The target is the small subunit of a bacterial nitrite reductase (NAD(P)H).

Target sequence: MINWVRVAASKDVPTNTGLAVEVEDQAVALYKVDGQVYAIEGVCPHAGGPLAEGSLNGCLAMCPWHGWEFDVKTGKCDFNPEIAVKTYPVKEEKGEIFIKI

Starting nanobody, numbered sequentially rather than by an antibody scheme: EVQLVESGGGLVQPGGSLTLSCAASGFSFSNYYLAWYRQAPGKKRELVAGVNNKGRTYYMDSVKGRFTISRDNAKNSVYLQMNSLRAEDTAVYYCAALSLGLDPTVYWGQGTLVTVSS

This is the structural model for those sequences.
């Protein structure tokens, strides 16, 4: 099923942390890196921490609870690539962000 | 034996400063996320600041710009510099070391009381 859902305005996505959104009961974290928006699962798999509330350094999002870092482009954990969060396809149209569920 | 020992708490006037210290024995901080939590009476324990093994930091919104977390792996220590203290910062402050591995192990200190009152 192809389902693009509008989740945020692009201007609202910060560049030094994430933006938390909820889509169809799923927590999603949005990040902007070099002008491009990426979307990953918003819940850290370690202990359920809120990824969007942590810092963003380059493409690495840090969970504030235990300091695990995830590449927002691939979803992979920096210290252990076998651990990953879900990524979502993203498009921007007229300043609005859509993700594919 | 693993121990975390906090020091530096005390009574301070509003607008004042304190430095909290936490030293570890029995293990090395090098593969740990280090954090300061606090708990005020009748409140849940809350994460105040953290620093990961690469030096990346986190601060809760109410302390940003006033508090600075730092770590010194050679001294096996973590610090919280607290400036522009307010009455709402009154709490018992706990040092925590959280494993960066798959194991959710957390080591806690015993806590140090910070009281901000005139």
């Amino acid at each position: 099923m192809i389902n693009w859902v509008r989740v945020a305005a692009s201007k609202d996505v910060p560049t030094n942390t994430g933006l938390a959104v909820e889509v169809e009961d799923q927590a999603v974290a949005l990040y902007k890196v070099d002008g491009q928006v990426y979307a990953i699962e918003g819940v850290c798999p370690h202990a359920g921490g809120p990824l969007a509330e942590g810092s963003l350094n380059g493409c690495l999002a840090m969970c504030p609870w235990h300091g695990w870092e995830f590449d927002v482009k691939t979803g992979k954990c920096d210290f252990n690539p076998e651990i990953a969060v879900k990524t979502y396809p993203v498009k921007e149209e007229k300043g609005e962000i859509f993700i594919k569920i | 034996e693993v121990q975390l020992v906090e020091s530096g708490g005390g009574l301070v006037q509003p607008g004042g400063s304190l430095t909290l210290s936490c030293a570890a024995s029995g293990f090395s901080f090098s593969n740990y996320y280090l954090a300061w939590y606090r708990q005020a009476p009748g409140k849940k324990r809350e994460l105040v600041a953290g620093v990961n093994n690469k030096g990346r930091t986190y601060y809760m919104d109410s302390v940003k710009g006033r508090f600075t977390i730092s770590r010194d792996n050679a001294k096996n220590s973590v610090y919280l510099q607290m400036n522009s203290l307010r009455a709402e910062d009154t709490a018992v402050y706990y040092c925590a070391a959280l494993s960066l591995g798959l194991d959710p192990t957390v080591y806690w200190g015993q806590g140090t009381l910070v009281t901000v009152s005139s």

Every structure and outcome here is a computed prediction, not a laboratory measurement.

What happens when L100R puts a positive charge into the nanobody's CDR3? Predicted binding stays about the same, and the starting design remains the parent sequence. Leucine makes a hydrogen bond from its backbone to target W68. Arginine keeps that bond and also rests against target F79, but the added contact brings no evident benefit.

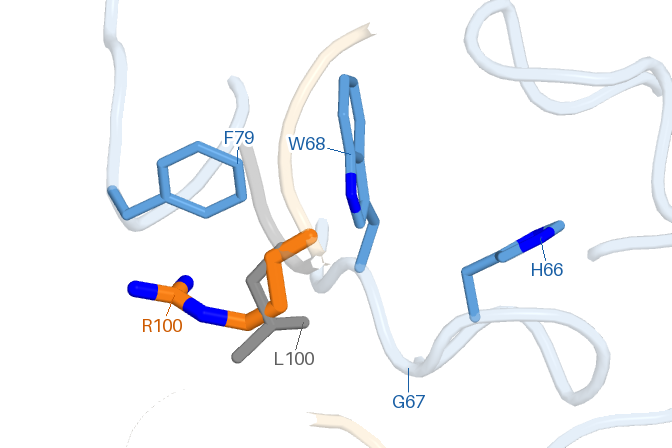
L100R near target H66, G67, W68 and F79, with the old side chain gray, the new one orange and target residues blue. Only one of the repeated predictions is pictured each time, with dashes for its possible hydrogen bonds; the text follows the consensus of the predictions, so the two can differ.

What about methionine at the same position, L100M? This variant is predicted to bind far more tightly and becomes the parent sequence. The backbone bond to target W68 survives, and methionine now lies against target G67. Its flexible, unbranched chain may settle closer to that strand than leucine can. The gain comes even though binder K54 loses its salt bridge to target E69.

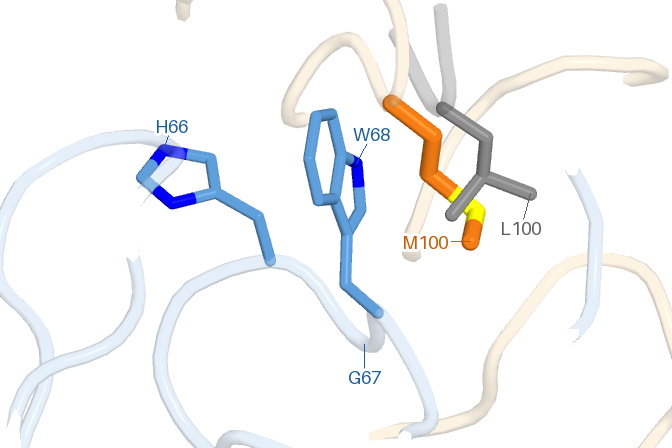
L100M beside target H66, G67 and W68.

How does the interface respond to Y33E, an acid in CDR1? Predicted binding is far weaker, so the change is dropped. Tyrosine covers the target stretch P64, W65, H66 and G67, and hydrogen-bonds to the backbone of P64. With glutamate, the nanobody cannot be placed reliably on the target. A smaller, charged side chain is probably a poor substitute for a broad ring.

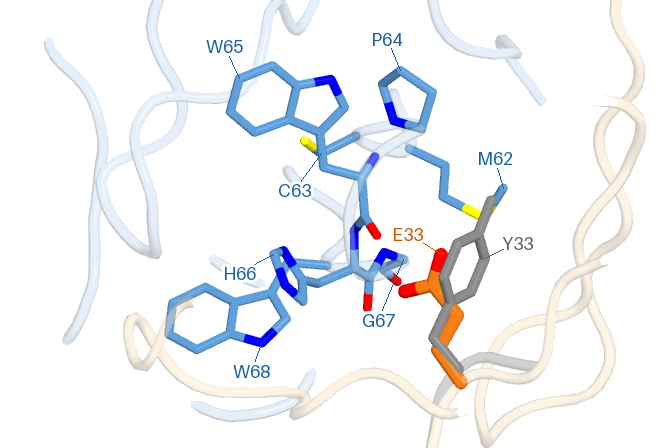
Y33E laid onto the parent sequence's pose, with target residues M62 through W68.

And if N52H brings a ring into CDR2? The nanobody is predicted to bind far more weakly, and asparagine stays. It fits against target M62 and G67 and hydrogen-bonds to the G67 backbone. The histidine variant has no dependable modelled arrangement, so we can only infer that the ring is too bulky or holds its polar atoms at the wrong angle.

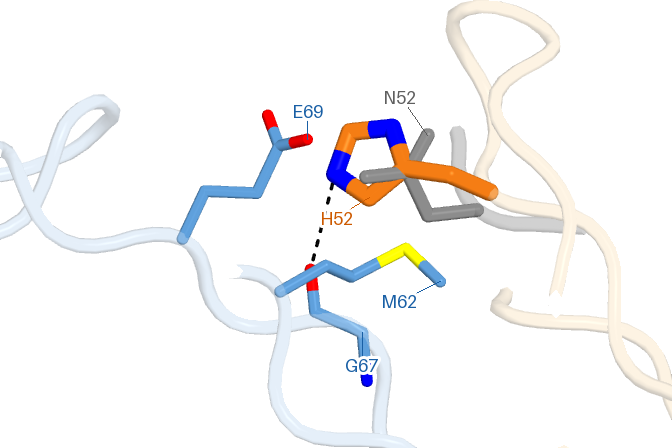
N52H with target M62, G67 and E69.

What does S99R do in CDR3? It is predicted to weaken binding greatly and is not kept. Serine only grazes target H46 and H66, and arginine finds no lasting partner. Elsewhere, binder K54 regains its salt bridge to target E69, but binder G101 loses its backbone hydrogen bond to target H46. The large side chain may disturb the loop that positions its neighbors.

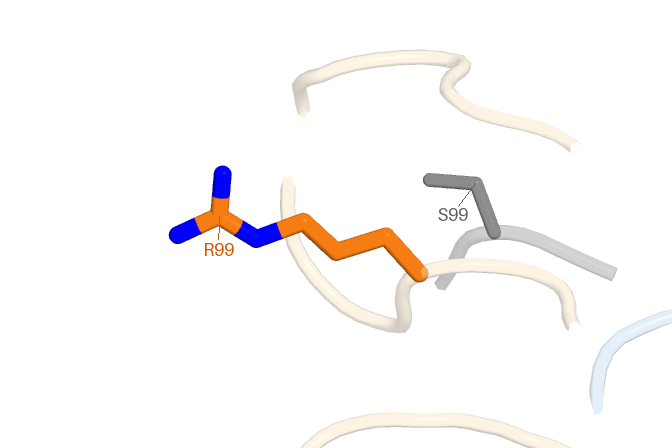
S99R, with no target residue near enough to draw.

Further along CDR3, what comes of V106T? The variant is predicted to bind more tightly, and threonine joins M100 in the parent sequence. Neither valine nor its polar look-alike holds a steady contact with the target, so direct contacts do not explain the result. Binder P104 does come to rest against target H46, which suggests an indirect effect on the loop's shape.

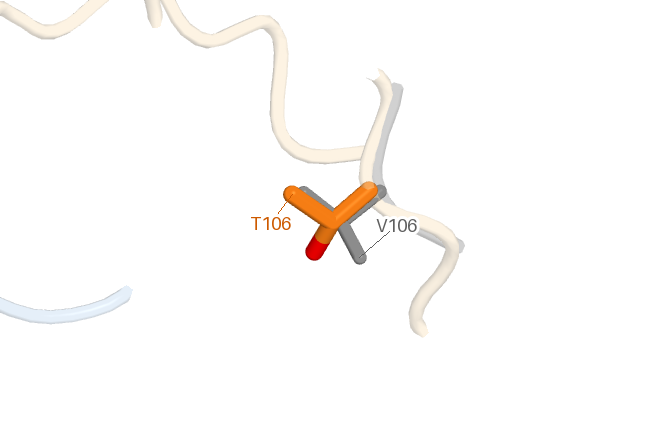
V106T, with no target residue close enough to be shown.

Suppose R56E reverses a charge in CDR2: what follows? Much weaker binding is predicted, and arginine is retained. Arginine lies against target E69 and forms a salt bridge with it. Glutamate touches and hydrogen-bonds to target N57, but puts its negative charge near E69, while binder M100 loses its packing against target W68. The lost contacts and the repulsion probably outweigh the new bond.

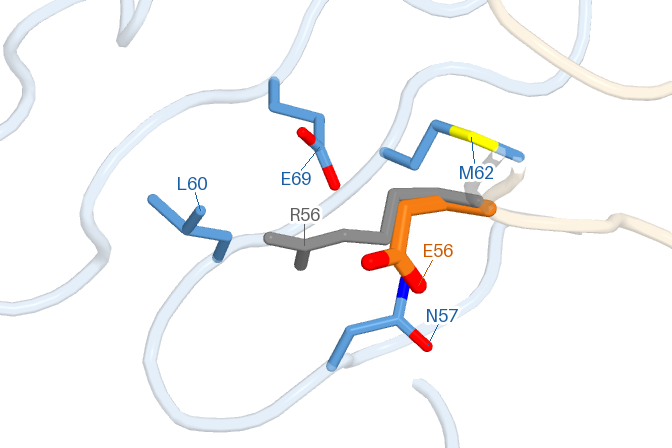
R56E among target N57, L60, M62 and E69.

Where does P104Y, in CDR3, take us? This step yields a nanobody predicted to bind more tightly, and it becomes the parent sequence. Proline sits against target H46 and H66. Tyrosine gives up the H66 contact but stays against H46 and adds a hydrogen bond to its backbone. That bond, which proline has no donor to make, plausibly accounts for the gain.

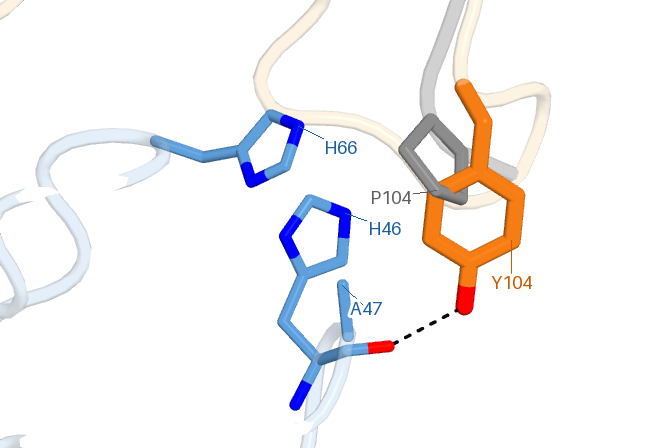
P104Y next to target H46, A47 and H66.

What if L98T makes the base of CDR3 smaller and more polar? Predicted affinity falls sharply, so leucine remains. Both residues touch target H66, and the differences appear elsewhere. Binder R56 and M100 lose their packing against target E69 and W68, respectively, and binder Y104 loses its bond to the target H46 backbone. Binder L47 gains contact with target W65 and binder K54 a salt bridge to E69, evidently without compensating. Leucine may help seat the surrounding interface.

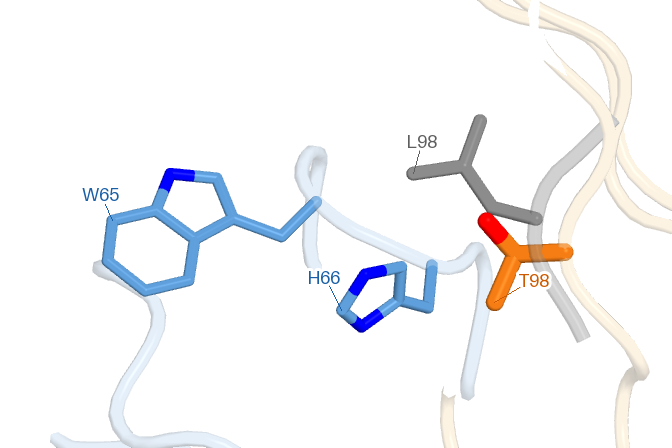
L98T beside target W65 and H66.

Back in CDR2, how does R56Y fare? It is predicted to bind more weakly and is set aside. Tyrosine lies against target N57 and E69, as arginine does in the parent sequence, but cannot form the salt bridge. Binder K54 now touches E69 and pairs with its charge, yet that apparently does not replace what arginine supplies.

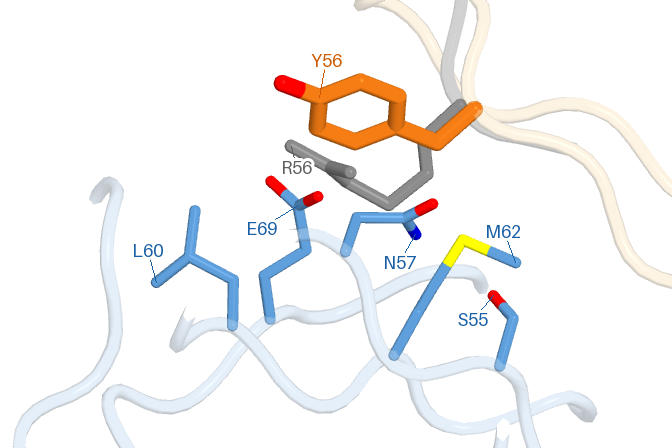
R56Y with target S55, N57, L60, M62 and E69.

What is the effect of Y33F, which removes just a hydroxyl from CDR1? Binding is predicted to weaken, and tyrosine stays. Phenylalanine still covers target P64 through G67 and also reaches target M62, but the hydrogen bond to the P64 backbone is gone. Set beside glutamate, this suggests that the ring does much of the work and the hydroxyl adds to it.

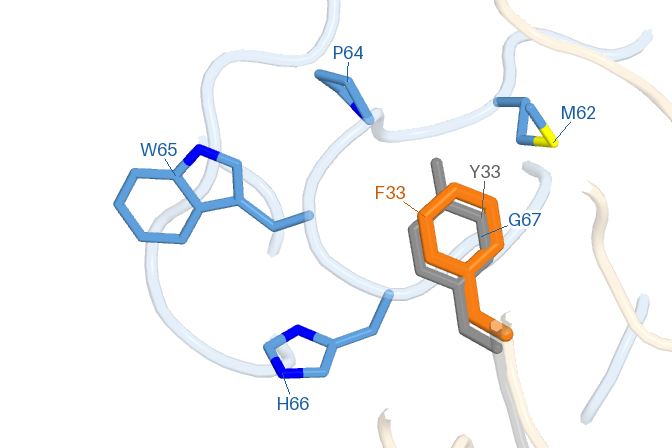
Y33F against target M62, P64, W65, H66 and G67.

And proline there, Y33P? This variant is predicted to bind far more weakly and is discarded. No trustworthy placement on the target emerges, so there are no new contacts to inspect. Proline's small ring is unlikely to span target P64 through G67 as tyrosine does, and it cannot donate the bond to P64. It may also distort the binder's backbone.

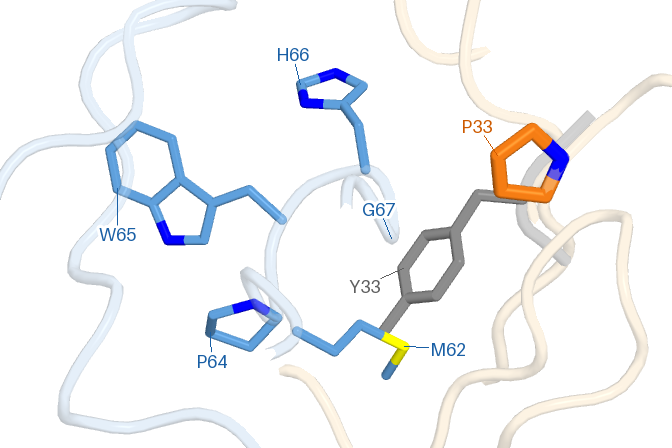
Y33P laid onto the parent sequence's pose, with target M62 and P64 through G67.

How does an aromatic ring at the base of CDR3, L98F, compare? The nanobody is predicted to bind more weakly, leaving the parent sequence unchanged. Phenylalanine meets target H66 just as leucine does, so the contacts offer no explanation. Taken with threonine, the result suggests a site suited to leucine's particular size and shape.

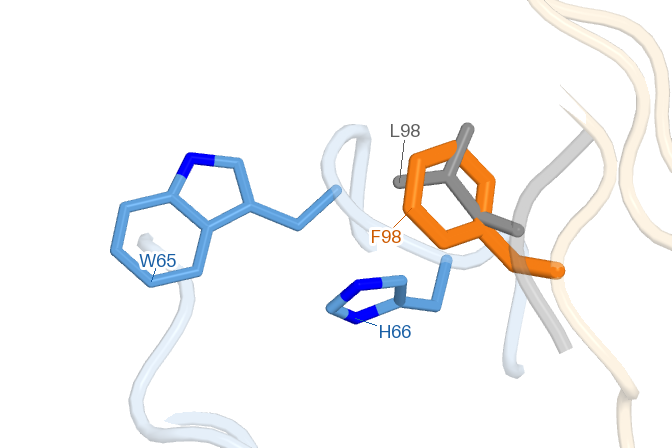
L98F beside target W65 and H66.

With Y104 and T106 now in the binder, what does the reversal M100L do? It is predicted to make binding far weaker, so methionine is kept. Leucine preserves the backbone bond to target W68 and touches target F79, but lacks methionine's packing against target G67 and W68. As with arginine here, reaching F79 seems no substitute for lying along that strand.

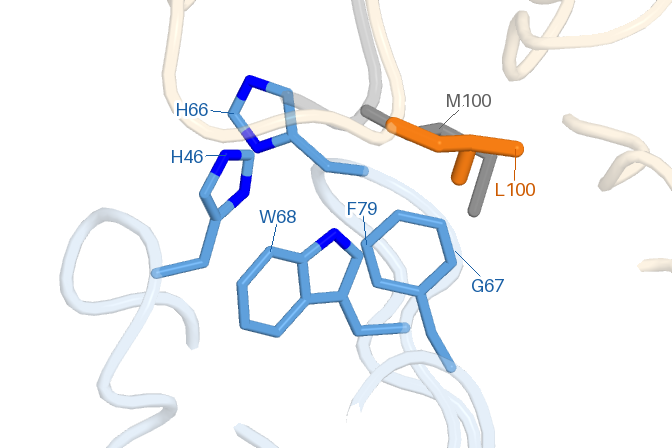
M100L with target H46, H66, G67, W68 and F79.

What happens next door when G101H gives glycine's position a side chain? Predicted binding is weaker, and glycine remains. Both residues hydrogen-bond through their backbone to target H46, so the contacts leave the loss unexplained. Glycine may allow a bend in CDR3 that histidine adopts less easily.

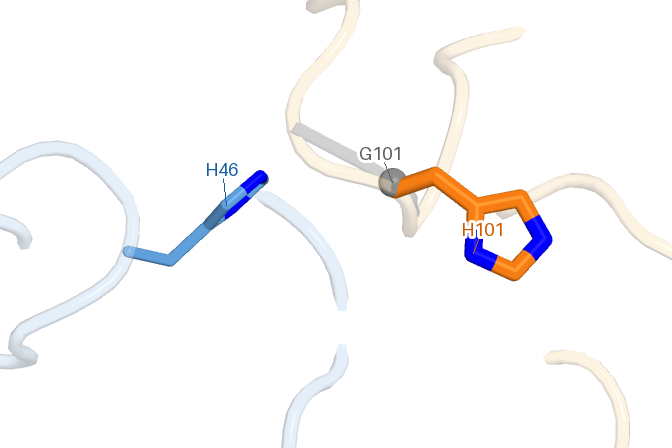
G101H near target H46.

What of R56K, which trades one positive side chain in CDR2 for another? It is predicted to bind far more weakly, and the change is not carried forward. Arginine rests against target N57 and E69 and forms a salt bridge with the latter, whereas lysine only brushes target N57, M62 and E69. Charge alone thus seems insufficient. Since uncharged tyrosine keeps the packing and costs less, arginine's broad, flat end probably matters too.

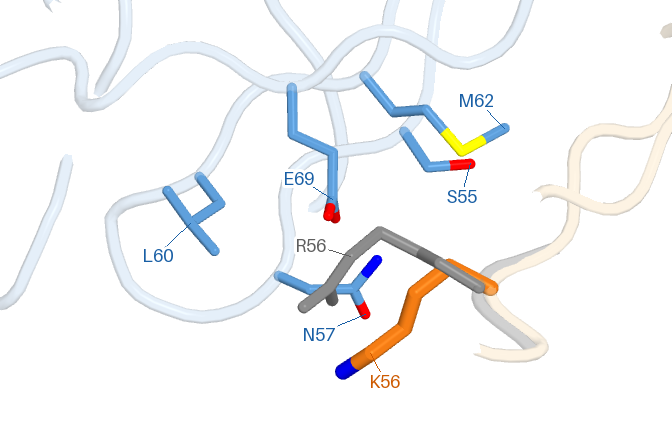
R56K among target S55, N57, L60, M62 and E69.

The best design of the series is L100M+V106T+P104Y. It is predicted to bind far more tightly than the starting nanobody, and its interface is modelled with confidence.

Final sequence: EVQLVESGGGLVQPGGSLTLSCAASGFSFSNYYLAWYRQAPGKKRELVAGVNNKGRTYYMDSVKGRFTISRDNAKNSVYLQMNSLRAEDTAVYYCAALSMGLDYTTYWGQGTLVTVSS

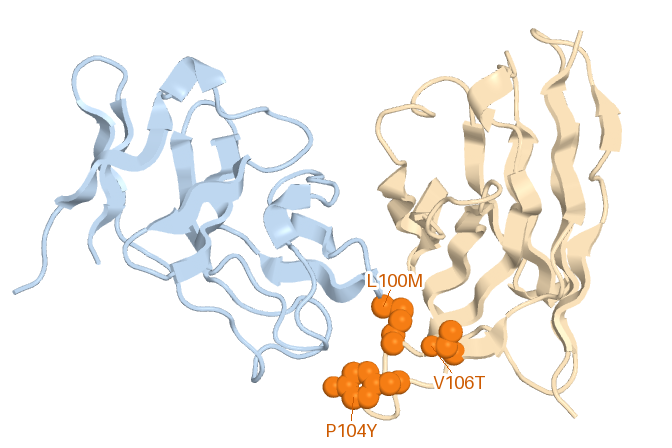
The whole final complex, with the target pale blue, the binder pale orange and the side chains of L100M+V106T+P104Y as orange spheres.

So what does this target want from a binder? The predictions favor close cover of its P64 to W68 stretch, secured by hydrogen bonds to its backbone. In the binder, that means tyrosine at 33 for both ring and hydroxyl, compact asparagine at 52 against target G67, leucine at 98 against target H66, and flexible methionine at 100 along target G67 and W68.

Around this center, they favor arginine at binder position 56, offering target E69 both packing and charge, and tyrosine at 104 to engage target H46. Small S99 and G101 and polar T106 appear to support the binder's CDR3. Binder K54 also pairs with target D78, binder L47 and Y58 touch target P64, and binder L102 touches target W68, though no step tests those positions.

The predictions argue against removing the ring or hydroxyl at 33, adding bulk at 52, 99 or 101, resizing 98, or replacing arginine at 56, even with lysine. They also favor judging a change by the whole interface, because a residue can keep its own contact while others lose theirs.